Engineer: The target is a DUF1488 family protein from an Alphaproteobacteria bacterium.

Target sequence: MPLIATSRPPTPVSLGVGCWMAVRGTRPAEFIWVVATREALEQLDASELPDKHSAVFKQYRTKIENAASAKFDSEGLDPEDGRYDGRPVLMVRSDDLTHTVNP

Starting minibinder: HNSMSSPEAKKLYRKLRKQGIKFIKEAEAEVGEKVLELLEEARAEGFDEEDVKELERIVKAAMKAVKKGDKAKFEDAADNLEVLLTEVGEEVNN

Analyst: Every structure and outcome here is a computed prediction, with no laboratory measurement behind it.

Engineer: The first step is E90→K, in the binder's fourth helix. What happens?

Analyst: It ranks worse, so E90 stays. The glutamate forms a salt bridge with target R24, whereas the lysine variant cannot be placed reliably on the target. Bringing a positive charge up to that arginine probably turns attraction into repulsion.

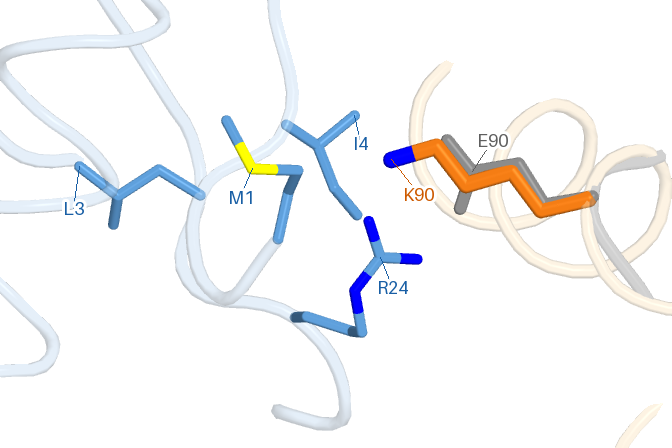
E90→K overlaid on the earlier pose near target I4 and R24, with the old side chain gray, the new one orange and target residues blue. Throughout, dashed lines are the polar contacts of just the one model drawn; the description keeps to bonds found in a majority of the models.

Engineer: What about E50→Q, in helix 3?

Analyst: The ranking is essentially unchanged, and the mutation is not kept. E50 only grazes target R27, and Q50 makes no lasting contact. Binder E87 picks up a salt bridge with R27, without any net benefit.

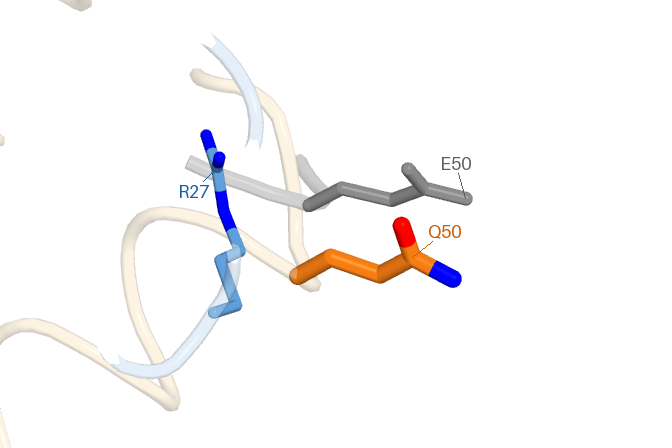
E50→Q beside target R27.

Engineer: And E90→D?

Analyst: That is expected to enhance affinity, and it joins the parent sequence, the best design so far. Aspartate keeps the salt bridge with target R24. Being one carbon shorter, it may hold the charge in place with less flexibility to give up.

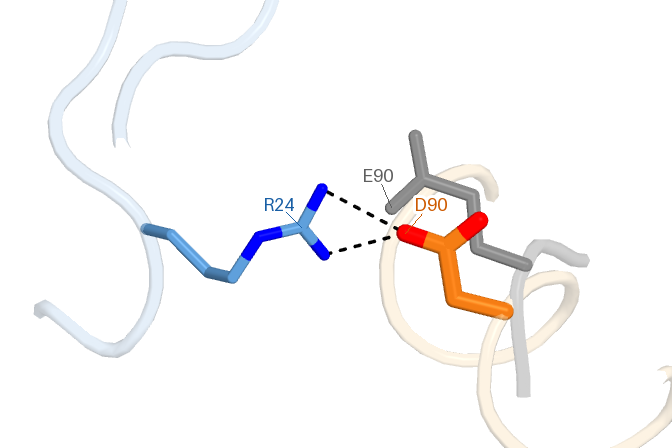
E90→D beside target R24.

Engineer: How does N80→Q fare in helix 4?

Analyst: It ranks better and is carried forward. Both amides hydrogen-bond to the backbone of target A29, but glutamine also rests against target P28 and A29. Its extra length seems to add packing while preserving the bond.

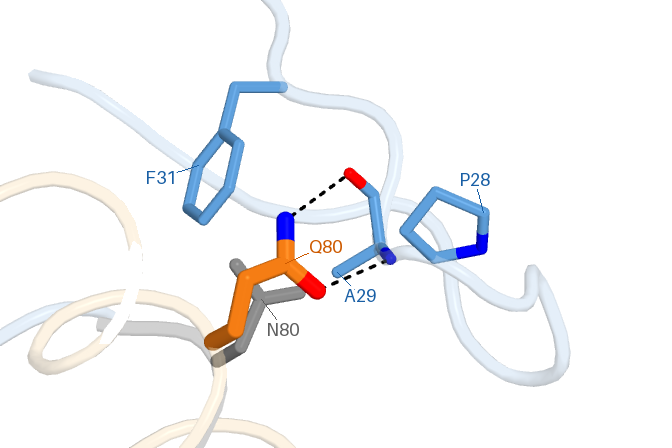
N80→Q with target P28, A29 and F31.

Engineer: What does I21→V do in helix 1?

Analyst: Predicted affinity hardly moves, so I21 remains. Neither side chain has a steady contact with the target.

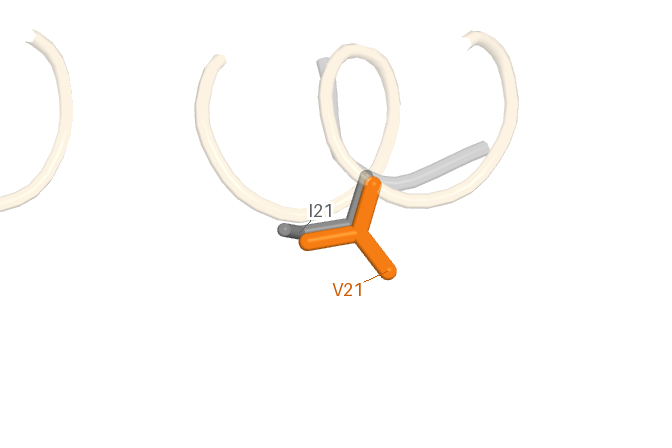
I21→V, with no target residue close enough to draw.

Engineer: Suppose we take I21→K + D90→E.

Analyst: The pair ranks worse and is dropped. Position 21 still sits clear of the target, but the pose shifts. E90 pairs with target R8 instead of R24, and binder E87 loses its hydrogen bond to the backbone of target G25. Undoing the earlier gain at 90 plausibly contributes, though the lysine's share is unknown.

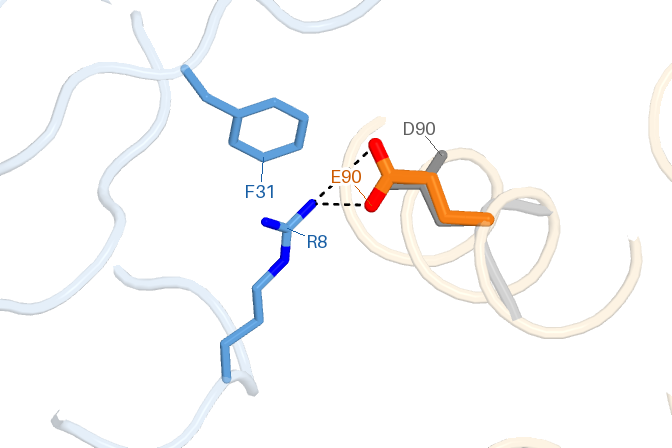
D90→E near target R8 and F31, with the old binder overlaid on the new pose.

Engineer: What is the result of L84→N, in helix 4?

Analyst: It ranks far worse, and the parent sequence stands. Leucine lies against target R27, while asparagine leaves the complex without a dependable pose. Losing that nonpolar contact may be too costly in this design.

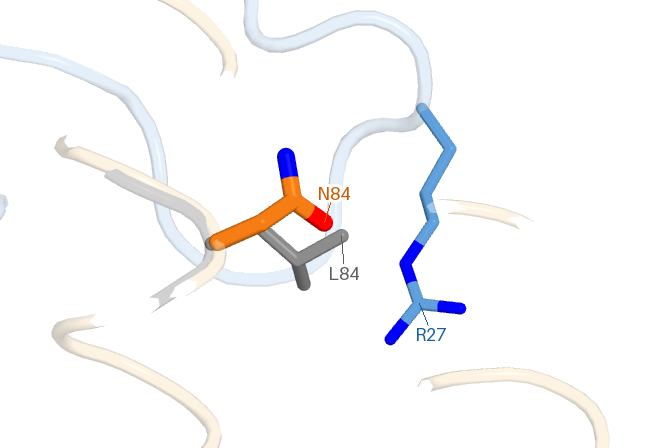
L84→N overlaid on the earlier pose beside target R27.

Engineer: And D79→Y + L84→N?

Analyst: Together they are expected to enhance affinity, and both enter the parent sequence. In helix 4, D79 has a salt bridge with target R8 and touches target F31, while Y79 packs against both. N84 only brushes target R27, and binder E50 gains a backbone hydrogen bond to that arginine.

Since L84→N alone ranks far worse on the same parent sequence, the tyrosine appears responsible for the recovery. A broad aromatic ring suits both a phenylalanine and an arginine's flat end. Tyrosine with L84 retained is untested.

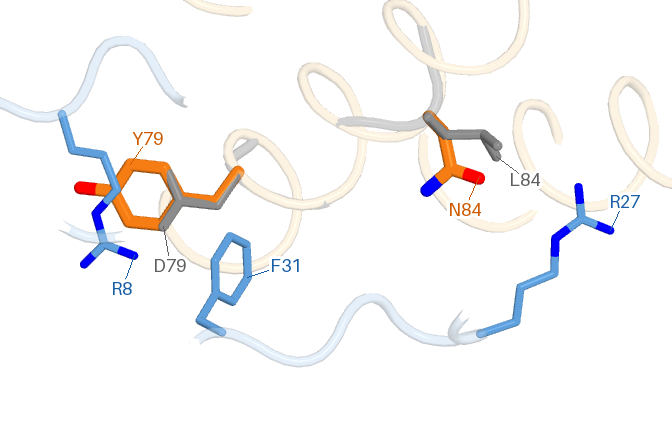
D79→Y + L84→N with target R8, R27 and F31.

Engineer: Does I21→V behave differently in this background?

Analyst: It again ranks about level and is left out. Position 21 still makes no consistent contact with the target.

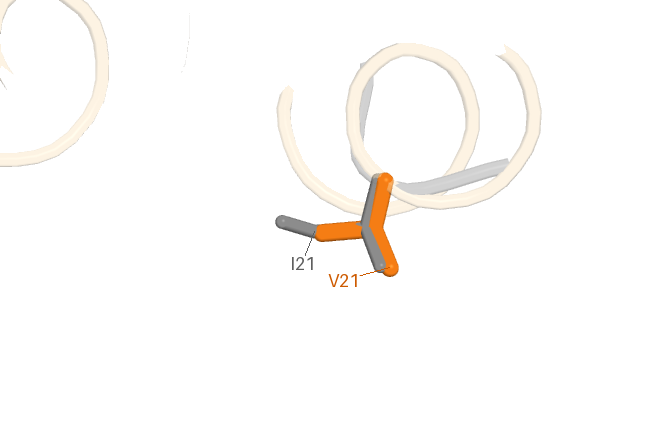
I21→V, with no target residue within drawing range.

Engineer: What about E82→L, in helix 4?

Analyst: A large drop in affinity is predicted, so E82 stays. The glutamate packs against target T6 and S7 and hydrogen-bonds to both the backbone and side chain of S7. Leucine's side chain can form neither bond, which probably explains why no reliable binding arrangement emerges.

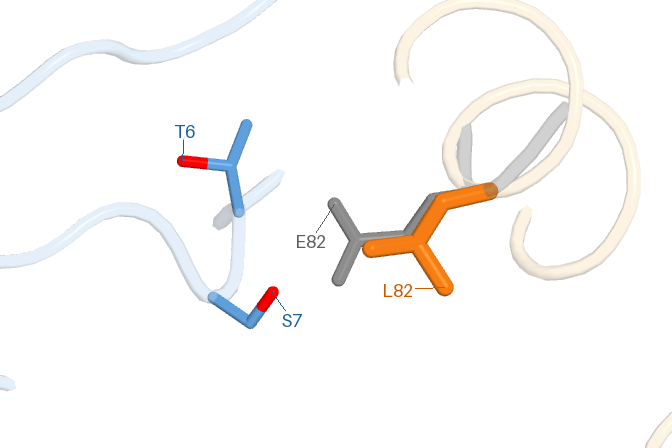
E82→L overlaid on the earlier pose near target T6 and S7.

Engineer: How do E82→D + E87→D compare, both in helix 4?

Analyst: They rank far worse and are discarded. D82 keeps the hydrogen bonds to target S7 but loses the packing on T6 and S7. E87 packs on target I4 and R24 and bonds to the G25 backbone, and D87 trades all that for a salt bridge with R24. Binder V83 also loses contact with target A29. The shorter acids seem to fit less snugly, though this step cannot separate their effects.

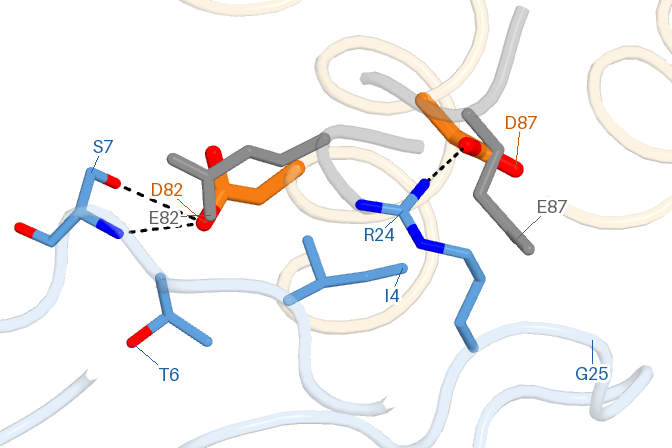
E82→D + E87→D with target I4, T6, S7, R24 and G25.

Engineer: Next is E50→Q + Q80→M.

Analyst: This is expected to reduce affinity sharply, and neither mutation is kept. The parent sequence has E50's backbone bond to target R27 and Q80's contacts with target P28 and A29, but the variant has no trustworthy pose. Methionine cannot replace the amide's hydrogen bond, making it a likely cause. However, E50→Q was neutral only before that backbone bond appeared, so it could matter too.

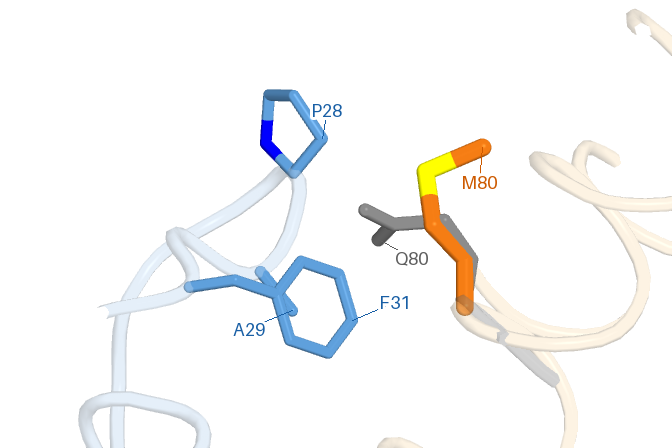
Q80→M overlaid on the earlier pose near target P28, A29 and F31.

Engineer: What happens with D51→Q + E87→D?

Analyst: The variant ranks far below the parent sequence and is set aside. Its position on the target becomes uncertain. Glutamine removes the charge that D51, in helix 3, pairs with target R27, while aspartate may fall short of E87's contacts with target I4 and G25. Either could be responsible.

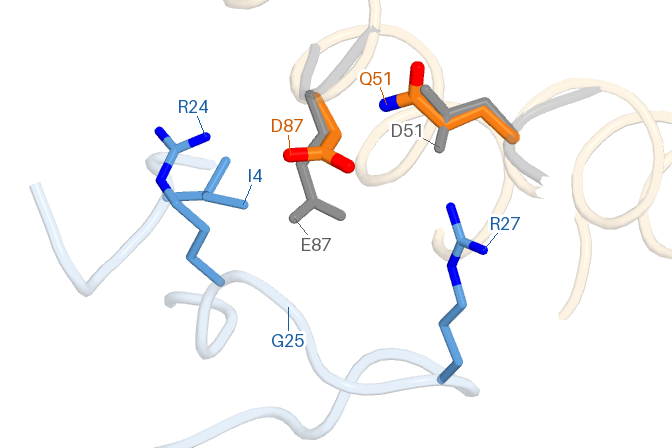
D51→Q + E87→D overlaid on the earlier pose near target I4, R24, G25 and R27.

Engineer: And E82→D on its own?

Analyst: It ranks far worse, so glutamate is retained. The hydrogen bonds to target S7 survive, but the packing against T6 and S7 disappears. Shortening this side chain is enough for a large predicted loss, suggesting that its reach matters as well as its polar tip.

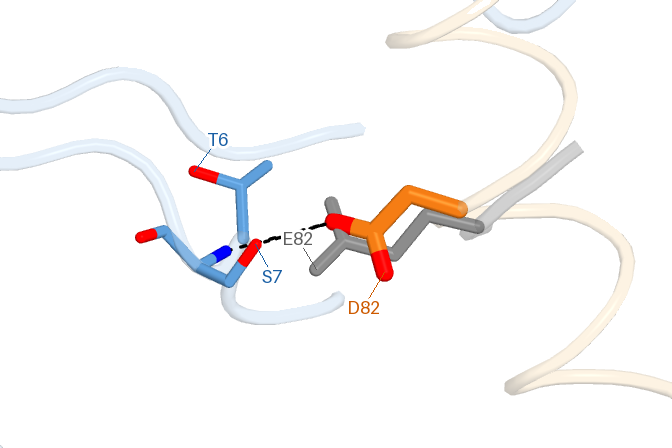
E82→D with target T6 and S7.

Engineer: What comes of E50→N + E75→Q?

Analyst: Affinity is predicted to improve, and both are carried forward. N50 makes the same backbone hydrogen bond to target R27 as E50, and position 75, in helix 4, has no steady target contact either way. The pair removes two negative charges, but the contacts do not explain the gain, and neither mutation can be credited alone.

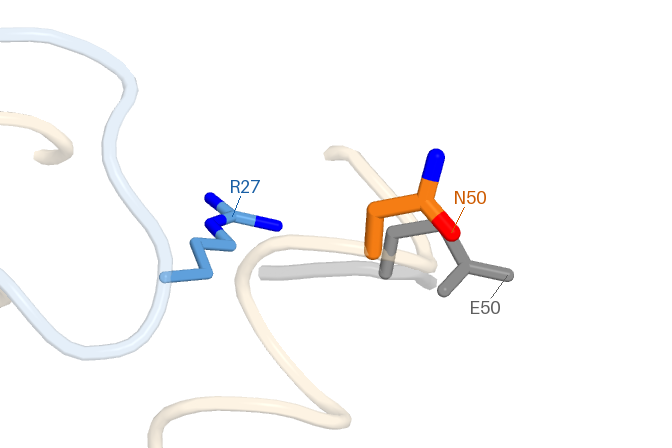
E50→N beside target R27.

Engineer: How about A29→V + Y79→W on the binder?

Analyst: The ranking stays about the same, so the parent sequence is unchanged. Binder position 29, in helix 2, is out of regular contact with the target before and after. Tryptophan packs on target R8 and F31 as tyrosine does, suggesting that either ring can serve.

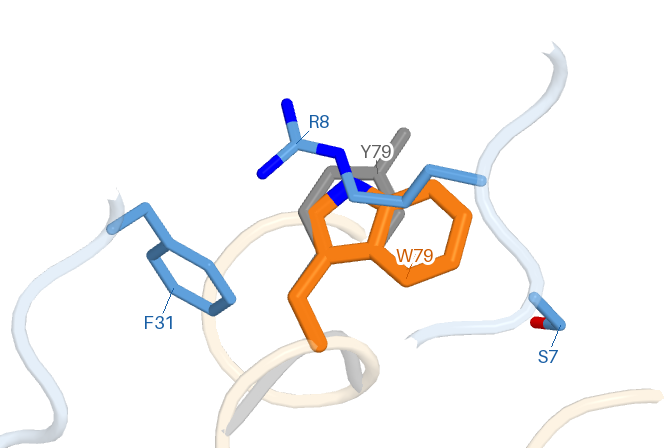
Y79→W with target S7, R8 and F31.

Engineer: And Y79→R?

Analyst: That is expected to reduce affinity greatly, and Y79 stays. Arginine still packs against target R8 and F31, but it puts a positive charge next to R8. Repulsion and the loss of the aromatic ring probably both hurt.

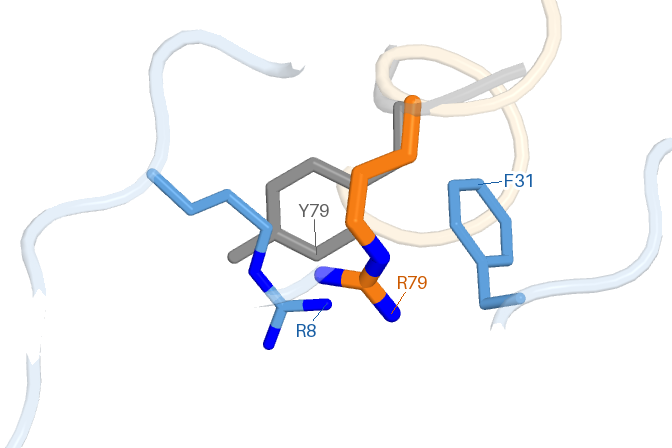
Y79→R with target R8 and F31.

Engineer: Which design comes out best overall?

Analyst: The one carrying E50→N + E75→Q + D79→Y + N80→Q + L84→N + E90→D. It ranks far better than the start, and its interface is predicted with confidence.

Final sequence: HNSMSSPEAKKLYRKLRKQGIKFIKEAEAEVGEKVLELLEEARAEGFDENDVKELERIVKAAMKAVKKGDKAKFQDAAYQLEVNLTEVGDEVNN

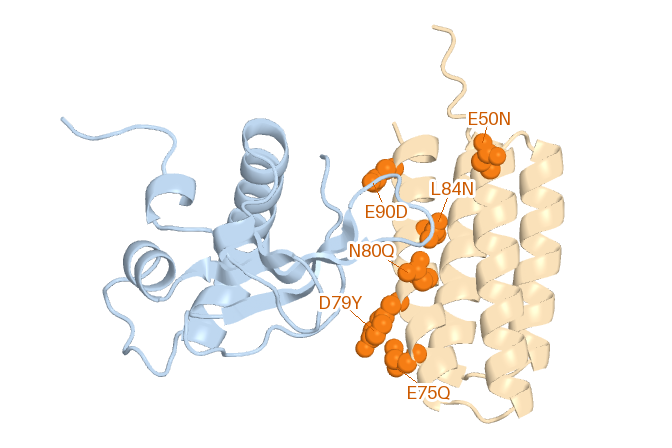
The final complex, with the target pale blue, the binder pale orange and side chains that differ from the start as orange spheres.

Engineer: So what does this target want from a binder?

Analyst: The predictions favor a helix 4 that combines close packing with well-placed polar groups. They prefer an aromatic ring at 79 against target R8 and F31, glutamine at 80 for target P28 and A29, a full-length glutamate at 82 for target S7, and aspartate at 90 for target R24.

Binder V83 covers target A22, A29 and F31, and T86 rests on target I4, though neither is varied here. E87 reaches target I4 and G25. From helix 3, the N50 backbone, the D51 charge and E54's packing all engage target R27.

The predictions disfavor positive charge at 79 or 90, a shorter or nonpolar side chain at 82, and asparagine at 84 without the aromatic at 79. Shortening E87, neutralizing D51 and removing the Q80 amide also look risky, though those changes are seen only in pairs.